# A minibinder against a DinB family protein

A tyrosine sits on a strand at the edge of this binding site, with an aromatic ring for packing and a hydroxyl for hydrogen bonding. Beside it runs a helix whose small nonpolar side chains are flanked by charged ones. This surface belongs to the target, a DinB family protein from Streptomyces, and the binder is a helical protein of 64 residues. All structures and binding outcomes here are computed, not measured.

Target sequence: MALDLSALRSGFDGYVRAVLDPGLSGEERRTDLKHMRFWYPYYADVVTDVAELRKPRVEKRTLKVINSQSQIDYEPYANDQIVADLKAAQEAILLNLPRVPPDRYIPYKKGSRYLPDEYAAVLVAHLRMHWEYLENPARKK

Starting binder: SSNLSSAEKDRELEALIRELEEAIAQGEGEPAGKKILRIFLKYDTKNQELKNKFYTAFFKVLNQ

Structure prediction before any mutation:
């Protein structure tokens, strides 16, 4: 029932703080930013389409292909531009996720689907996994 | 449920985290994780540390 926008805000803010921490190696920062540059705007677009009653474009490639291709696709992007794009995606999610009817499924990965309150938790979980890895580089994904 | 004390809510959340860890160990994947998530969403806990542990374990189940 409850759509936890507070956890979504804090998870995103914590991720951005962690990925920009000057103690993080440049290589880890780049890899994580390029990975998230694909996924977070992708989630924002799906949520926006569902909120607007449009059919979302669902990613059909395997996770391995997507994750390796994101490193190539976003290599030309400066870190500041990637962060700006992630912030825009976050604002779109915060605006549109509450607009999705509470009984309407939102597609995620591998054909899975989640109701809006579940989808928020899935996004928080994704943000927090990356945040925790970045704060403790000894932990492997 | 709104009737549970803060300590009771914490114990329930700890149990859900253990269920997620068990699902990870058994390789059960996203369907088990979704079932546990739906139970988690019924609790209005204020214990952010436990909620964060839940999210981390949940994401691991999703990626199996």
């Amino acid at each position: 029932m409850a759509l936890d926008l507070s956890a979504l805000r804090s998870g995103f803010d914590g991720y951005v703080r962690a990925v920009l921490d000057p103690g993080l190696s440049g290589e880890e920062r780049r890899t994580d930013l390029k990975h998230m540059r694909f996924w977070y705007p992708y989630y924002a677009d799906v949520v926006t389409d569902v909120a607007e009653l449009r059919k979302p474009r669902v990613e059909k490639r395997t996770l391995k292909v997507i994750n390796s291709q994101s490193q190539i696709d976003y290599e030309p992007y400066a870190n500041d531009q990637i962060v700006a794009d992630l912030k825009a995606a976050q604002e779109a999610i915060l605006l549109n996720l509450p607009r999705v009817p509470p009984d309407r499924y939102i597609p995620y990965k591998k054909g899975s689907r989640y109701l809006p309150d579940e989808y928020a938790a899935v996004l928080v979980a994704h943000l927090r996994m990356h945040w925790e890895y970045l704060e403790n580089p000894a932990r492997k994904k | 449920s709104s009737n549970l004390s803060s300590a009771e809510k914490d114990r329930e959340l700890e149990a859900l985290i253990r269920e997620l860890e068990e699902a990870i160990a058994q390789g059960e994947g996203e369907p088990a994780g979704k079932k546990i998530l739906r139970i988690f969403l019924k609790y209005d806990t204020k214990n952010q540390e436990l909620k964060n542990k839940f999210y981390t374990a949940f994401f691991k189940v999703l990626n199996q």

In the starting model, the binder's helix 2 places Glu30 and Lys34 against that tyrosine, Tyr114, and gathers Leu37, Arg38 and Leu41 around the target's Glu118. Helix 3 lays Tyr55, Phe58, Phe59 and Leu62 along the target helix from Ala121 to Met129. Each step mutates the running best binder and is compared with it. Residues numbered above 100 always belong to the target.

## The nonpolar faces of helices 2 and 3

Step 1, Phe58Val, is predicted to impair binding severely. The binder's Phe58 rests on the target's Val122, whereas the valine variant cannot be placed reliably on the target. Valine is also nonpolar, so the likely problem is that it is too short to fill the space of the ring. The starting design remains the running best.

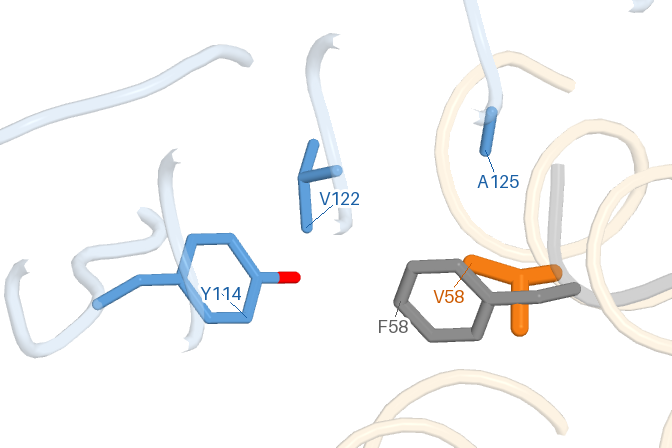
Phe58Val, with the old side chain in gray, the new one in orange, and the target's Tyr114, Val122 and Ala125 in blue. Dashes in these pictures mark polar contacts in a single prediction; the text follows the consensus of the predictions, so the two can differ.

Step 2, Leu62Ile, is expected to enhance affinity. Leucine touches the target's Val122, and isoleucine keeps that contact while also reaching Tyr108. Next door, the binder's Asn63 gains a hydrogen bond to Lys109. Since leucine and isoleucine are isomers, the benefit probably comes from shape: branching closer to the backbone may better suit the space between the target's helix and strand. Leu62Ile is carried forward.

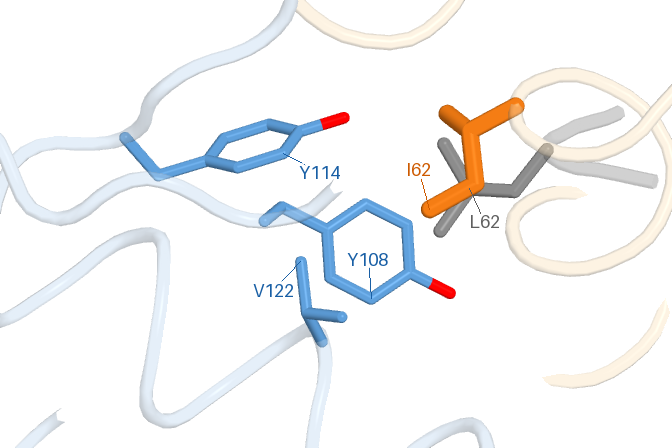
Leu62Ile beside the target's Tyr108, Tyr114 and Val122.

Step 3 combines Lys53Arg, Phe59Tyr and Ile62Met, and is expected to reduce affinity sharply. Locally, little changes. Binder position 53 has no lasting contact either way, Tyr59 keeps the ring's contacts with Ala125, His126 and Met129, and Met62 adds Ala125 to Tyr108 and Val122. Farther off, the binder's Glu30 loses Tyr114, and Lys34 loses its hydrogen bond to the Arg113 backbone. New links from Arg38 to Asp117 and from the Gln64 backbone to Lys110 apparently fail to compensate. The binder may sit differently, but no single mutation can be blamed, and none is kept.

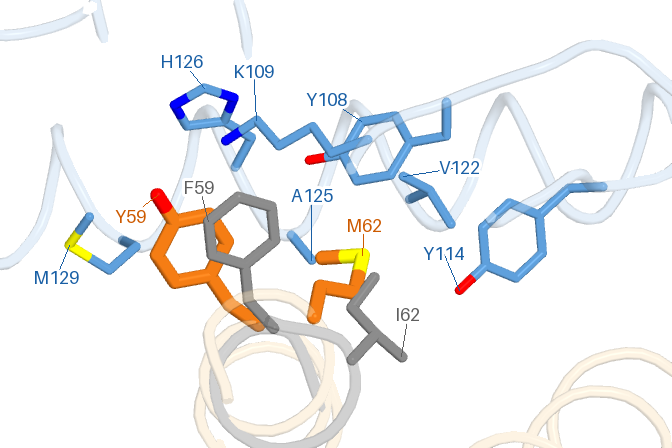
Phe59Tyr and Ile62Met among target residues including Tyr108, Val122, Ala125, His126 and Met129.

In step 4, Leu37Pro is predicted to impair binding greatly. The binder's Leu37 lies against Glu118 and Ala121, and with proline there is no dependable model of the complex. Proline lacks the backbone NH that a helix uses for hydrogen bonding, so it probably distorts helix 2 as well as removing packing surface. Leucine stays.

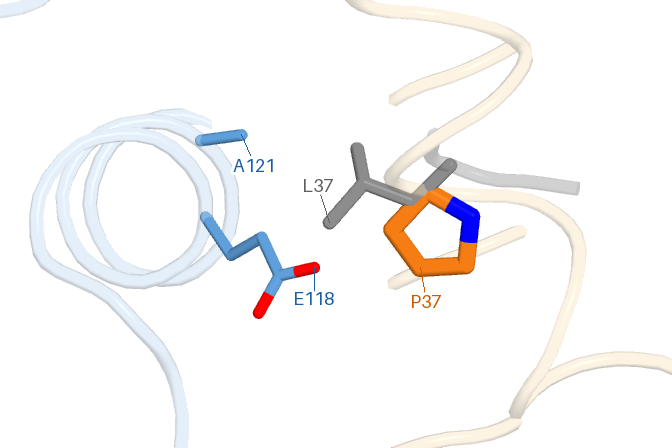
Leu37Pro opposite the target's Glu118 and Ala121.

Leu37Val, Phe58Tyr and Ile62Trp make up step 5, which is expected to reduce affinity by a wide margin. The original side chains together cover Tyr108, Glu118, Ala121, Val122 and Ala125, while the variant finds no convincing position. Shortening one side chain, adding a hydroxyl to another and enlarging the third may spoil a close fit, though their effects cannot be separated. The running best stands.

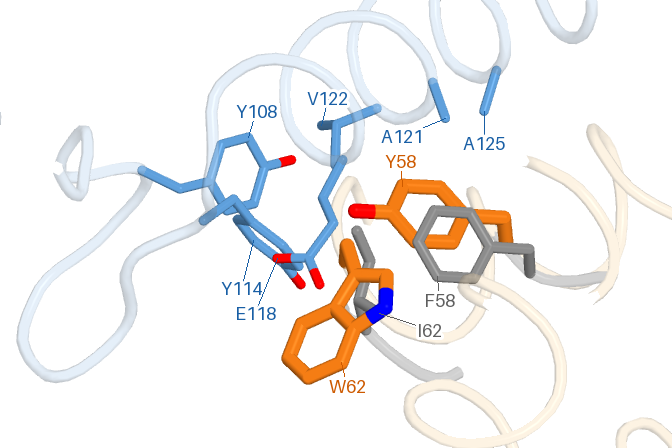
Ile62Trp and Phe58Tyr, laid onto the earlier design's pose, near the target's Tyr108, Tyr114, Val122 and Ala125.

## Around the target's Glu118 and Arg128

Step 6 brings Lys34His, Asn52Glu and Lys60Gln, and predicted binding is essentially unchanged. At binder position 34, histidine stays against Tyr114 but hydrogen-bonds to Glu118 instead of the Arg113 backbone. Glu52 turns a hydrogen bond with Arg128 into a salt bridge, and Gln60 gives up only glancing contacts with Tyr133 and Lys141. These polar exchanges may be roughly even, as water competes for exposed partners. The mutations are not retained.

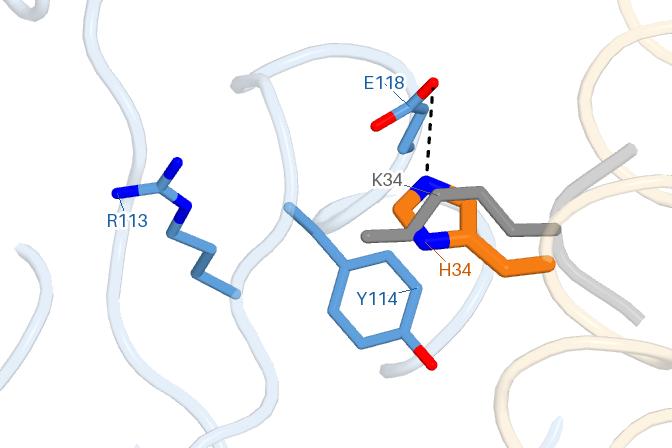
Lys34His with the target's Arg113, Tyr114 and Glu118.

With Arg38Lys, Thr45Ser and Gln48Pro, step 7 is predicted to impair binding severely. Beforehand, the binder's Arg38 forms a salt bridge with Glu118, Thr45 sits in a loop without a regular target partner, and Gln48 just grazes Arg128. Afterwards, the binder's placement is uncertain. Proline may disturb helix 3, and lysine may not reproduce arginine's geometry, but neither is tested alone. All three are dropped.

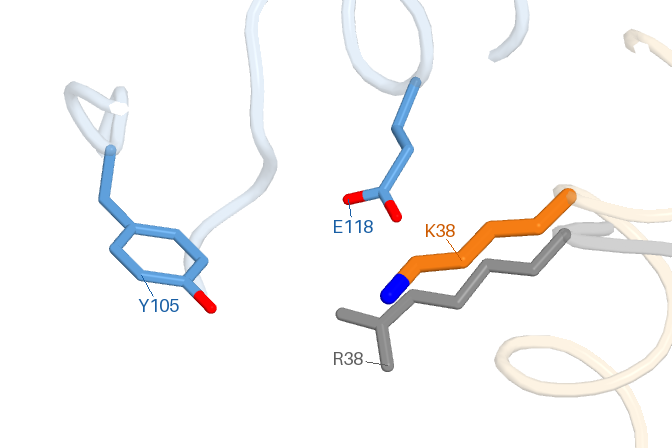
Arg38Lys, laid onto the earlier design's pose, with the target's Tyr105 and Glu118.

Thr56Ile, in step 8, is predicted to improve binding. Threonine hydrogen-bonds to the target's Glu132, whereas isoleucine packs against both Arg128 and Glu132. Charged side chains have nonpolar stems, and covering those stems is plausibly worth more here than an exposed hydrogen bond. The running best now carries Thr56Ile and Leu62Ile.

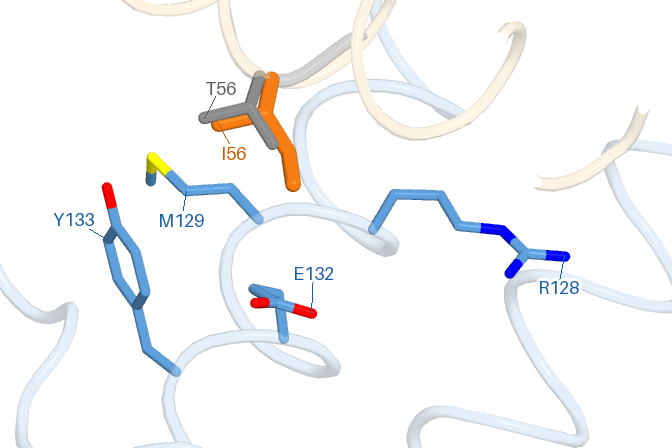
Thr56Ile facing the target's Arg128, Met129, Glu132 and Tyr133.

Step 9 introduces Glu30Val, Lys34Gly and Arg38Tyr, which together are expected to reduce affinity greatly. On the binder, Val30 loses glutamate's hydrogen bonds to Ser112 and Tyr114. Gly34 gives up Arg113 and Tyr114 and only brushes Glu118, and Tyr38 trades the Glu118 salt bridge for contact with the target's Met1. Leu37 also parts from Ala121, and Phe58 from Val122. This suggests that the polar residues of helix 2, as a group, help seat the nonpolar ones. The variant is set aside.

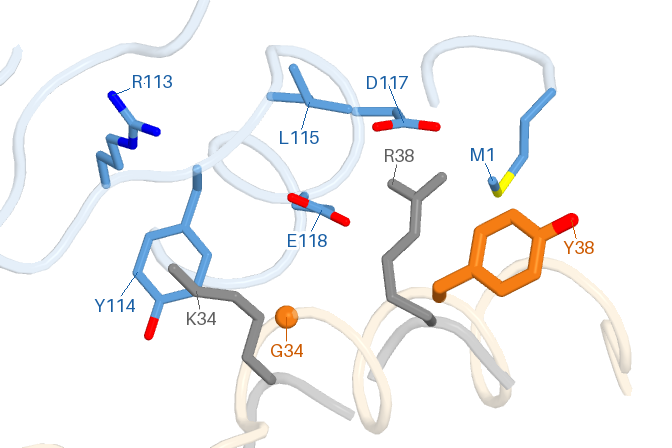
Arg38Tyr and Lys34Gly with target residues including Met1, Arg113, Tyr114 and Glu118.

## The binding face and its supporting helices

Step 10, Glu12Leu, leaves expected affinity about where it was. Position 12 lies in the binder's helix 1, where neither side chain holds a contact with the target, so the loss of charge probably matters little to the interface. The running best keeps glutamate.

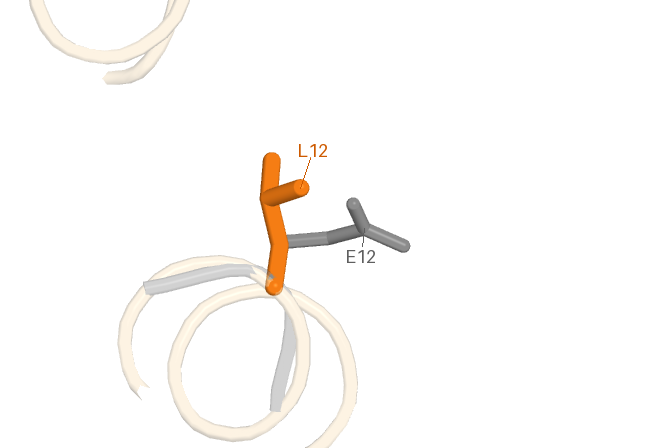
Glu12Leu, with no target residue near enough to be drawn.

Step 11 joins Leu37Asn, Phe58Ala and Ile62Tyr, and is predicted to impair binding heavily. The original residues pack around Ala121 and Val122 and out to Tyr108, but the variant yields no trustworthy arrangement. A polar amide, a missing ring and a bulkier aromatic group probably make a poor match for this largely nonpolar patch. As in step 5, the result belongs to the trio, which is discarded.

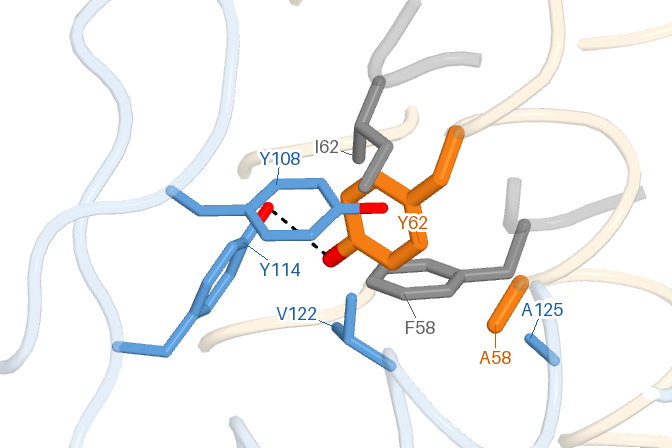
Ile62Tyr and Phe58Ala with the target's Tyr108, Tyr114, Val122 and Ala125.

In step 12, Ala15Ser makes no appreciable difference to predicted binding. Neither alanine nor serine engages the target from this helix 1 position. The binder's Ile56 picks up a contact with Met129, without evident benefit, and alanine stays.

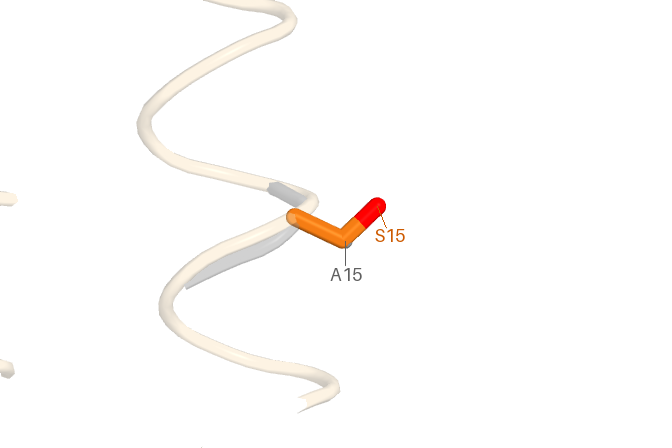
Ala15Ser, with no target residue within drawing range.

Lys34Tyr, Gln48Arg and Phe58Lys, in step 13, are expected to reduce affinity steeply. In the running best, Lys34 meets Arg113 and Tyr114, Gln48 skims Arg128, and Phe58 covers Val122 and Ala125. The variant has no well-defined bound position. Burying a lysine's charge against valine and alanine would be costly, and step 1 also points to a need for the ring, but the other mutations may contribute. None is carried forward.

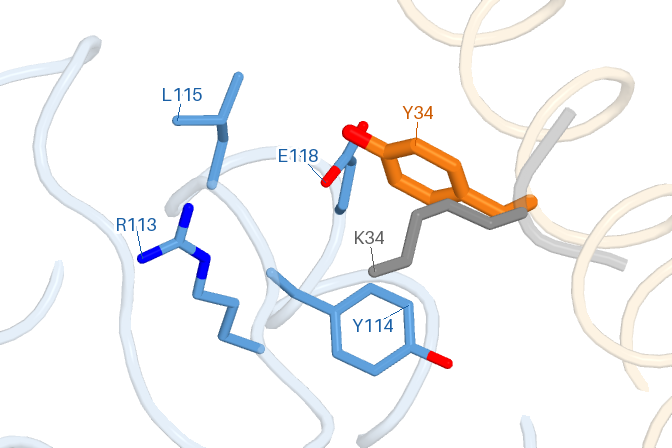
Lys34Tyr, laid onto the earlier design's pose, beside the target's Arg113, Tyr114, Leu115 and Glu118.

Step 14 is Lys42Ile, and expected affinity holds steady. Lysine makes only fleeting contact with the target's Met1 and isoleucine has no regular partner, so there seems little to lose or gain. The running best is unchanged.

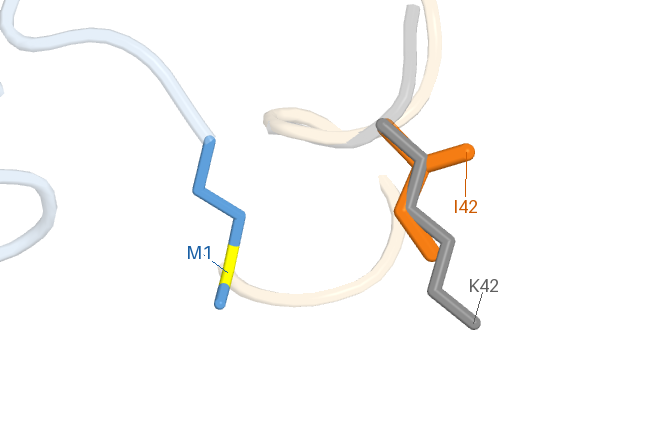
Lys42Ile near the target's Met1.

Glu49Lys, in step 15, is predicted to leave binding much the same. Although position 49 is on helix 3, neither residue stays in touch with the target, which may explain why reversing the charge is tolerated. A new hydrogen bond from the binder's Ile62 backbone to Lys109 brings no clear advantage, and the mutation is not kept.

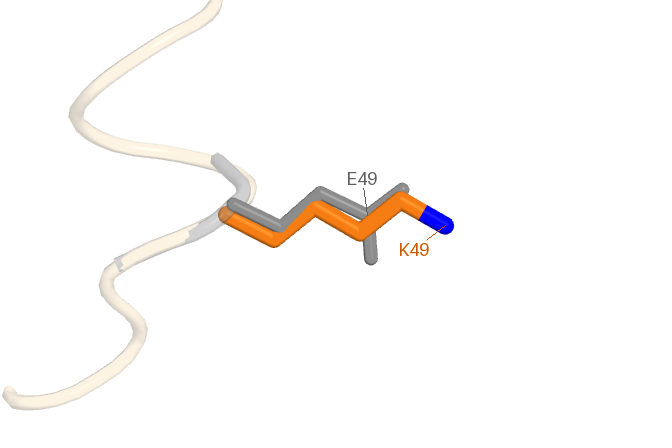
Glu49Lys, with no target residue close enough to appear.

Step 16 combines Glu12Leu, Thr45Phe and Val61Leu, and is expected to enhance affinity. None of these binder positions has a persistent target contact before or after, so the contacts do not explain the gain. Glu12Leu alone was neutral in step 10, which suggests a role for the other mutations or for the combination, perhaps through packing within the binder. All three enter the running best.

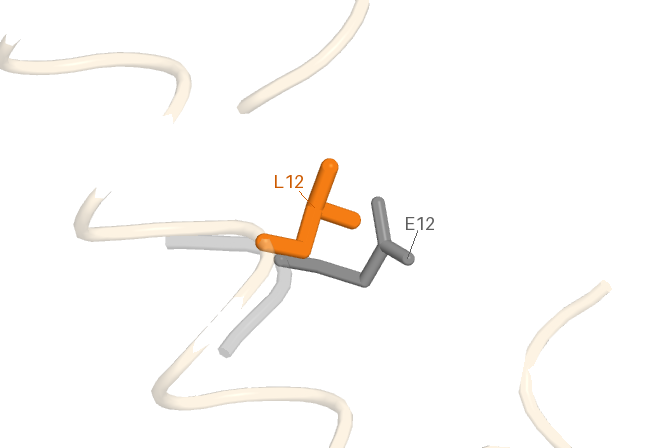
Glu12Leu in this combination, with no target residue near enough to be drawn.

## Facing the target's Tyr114 and His126

In step 17, Glu30Leu is predicted to impair binding. Glutamate hydrogen-bonds to the target's Ser112 and Tyr114, while leucine can only lean against them. The binder's Leu37 also loses Ala121, and its Asn63 loses the target's Leu63 and Tyr108, although Arg38 gains packing with Glu118. These hydroxyl-bearing strand residues seem to prefer a hydrogen-bond acceptor, in keeping with the valine of step 9. Glu30 stays.

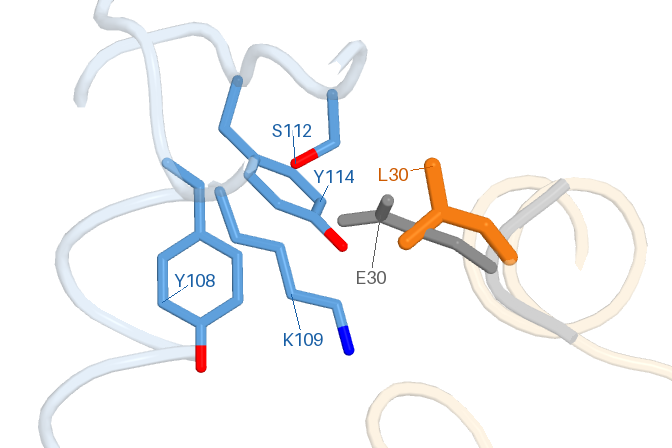
Glu30Leu beside the target's Tyr108, Lys109, Ser112 and Tyr114.

Step 18 makes Ser1Met, Asn52Asp and Phe59Trp, with little change in expected affinity. Binder position 1 remains without a target partner, Asp52 adds a salt bridge to its packing with Arg128, and Trp59 covers Ala125, His126 and Met129 as phenylalanine does. Meanwhile the binder's Ile62 loses Tyr108, and its Asn63 loses the target's Leu63 and Tyr108. Gains and losses may cancel, and the running best is retained.

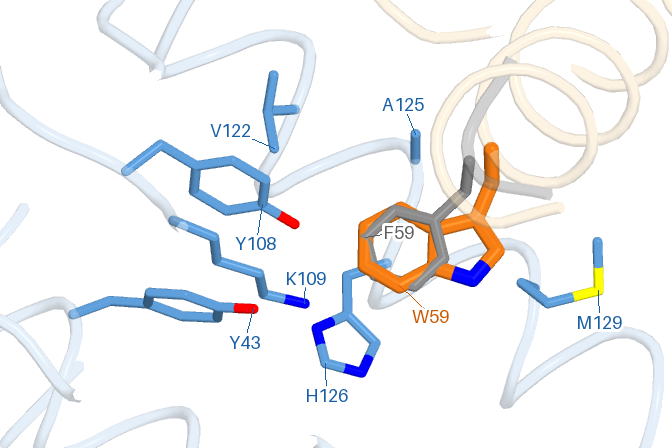
Phe59Trp among target residues including Tyr43, Tyr108, Ala125, His126 and Met129.

## The whole interface

The best design overall is that of step 16, carrying Glu12Leu, Thr45Phe, Thr56Ile, Val61Leu and Leu62Ile. Together these are predicted to improve binding greatly over the start, and the interface is modelled with confidence.

Final binder: SSNLSSAEKDRLLEALIRELEEAIAQGEGEPAGKKILRIFLKYDFKNQELKNKFYIAFFKLINQ

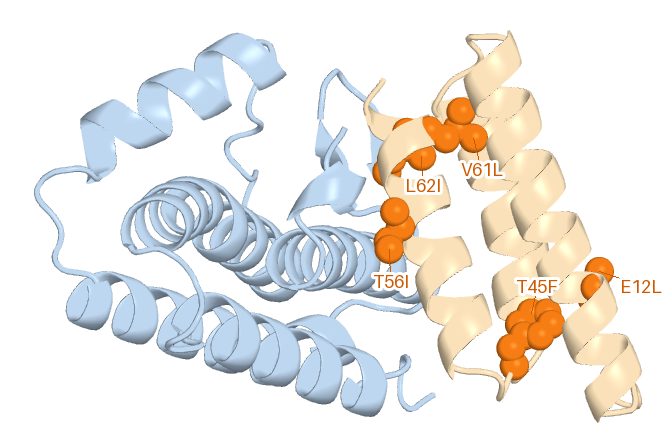
The final complex, with the target in pale blue, the binder in pale orange and the side chains that differ from the start as orange spheres.

The predictions favor a closely fitted nonpolar face over the target's Ala121, Val122 and Ala125. On the binder, that means leucine at 37, phenylalanine at 58 and an aromatic ring at 59, where tryptophan is tolerated in one combination. Tyr55 and Leu41 extend this face but are never varied. Isoleucine is favored over leucine at 62, between Tyr108 and Val122, and over threonine at 56, against Arg128, Met129 and Glu132.

Around that face, the predictions favor polar partners: glutamate at binder position 30 for Ser112 and Tyr114 and, on the evidence of combined mutations only, a hydrogen-bonding residue such as lysine or histidine at 34 and arginine at 38 for Glu118. Variants with a salt bridge from position 52 to Arg128 show no net predicted gain. The changes to avoid are shrinking Phe58, putting proline in a contact helix, making position 30 nonpolar, and altering the size or polarity of several central side chains at once.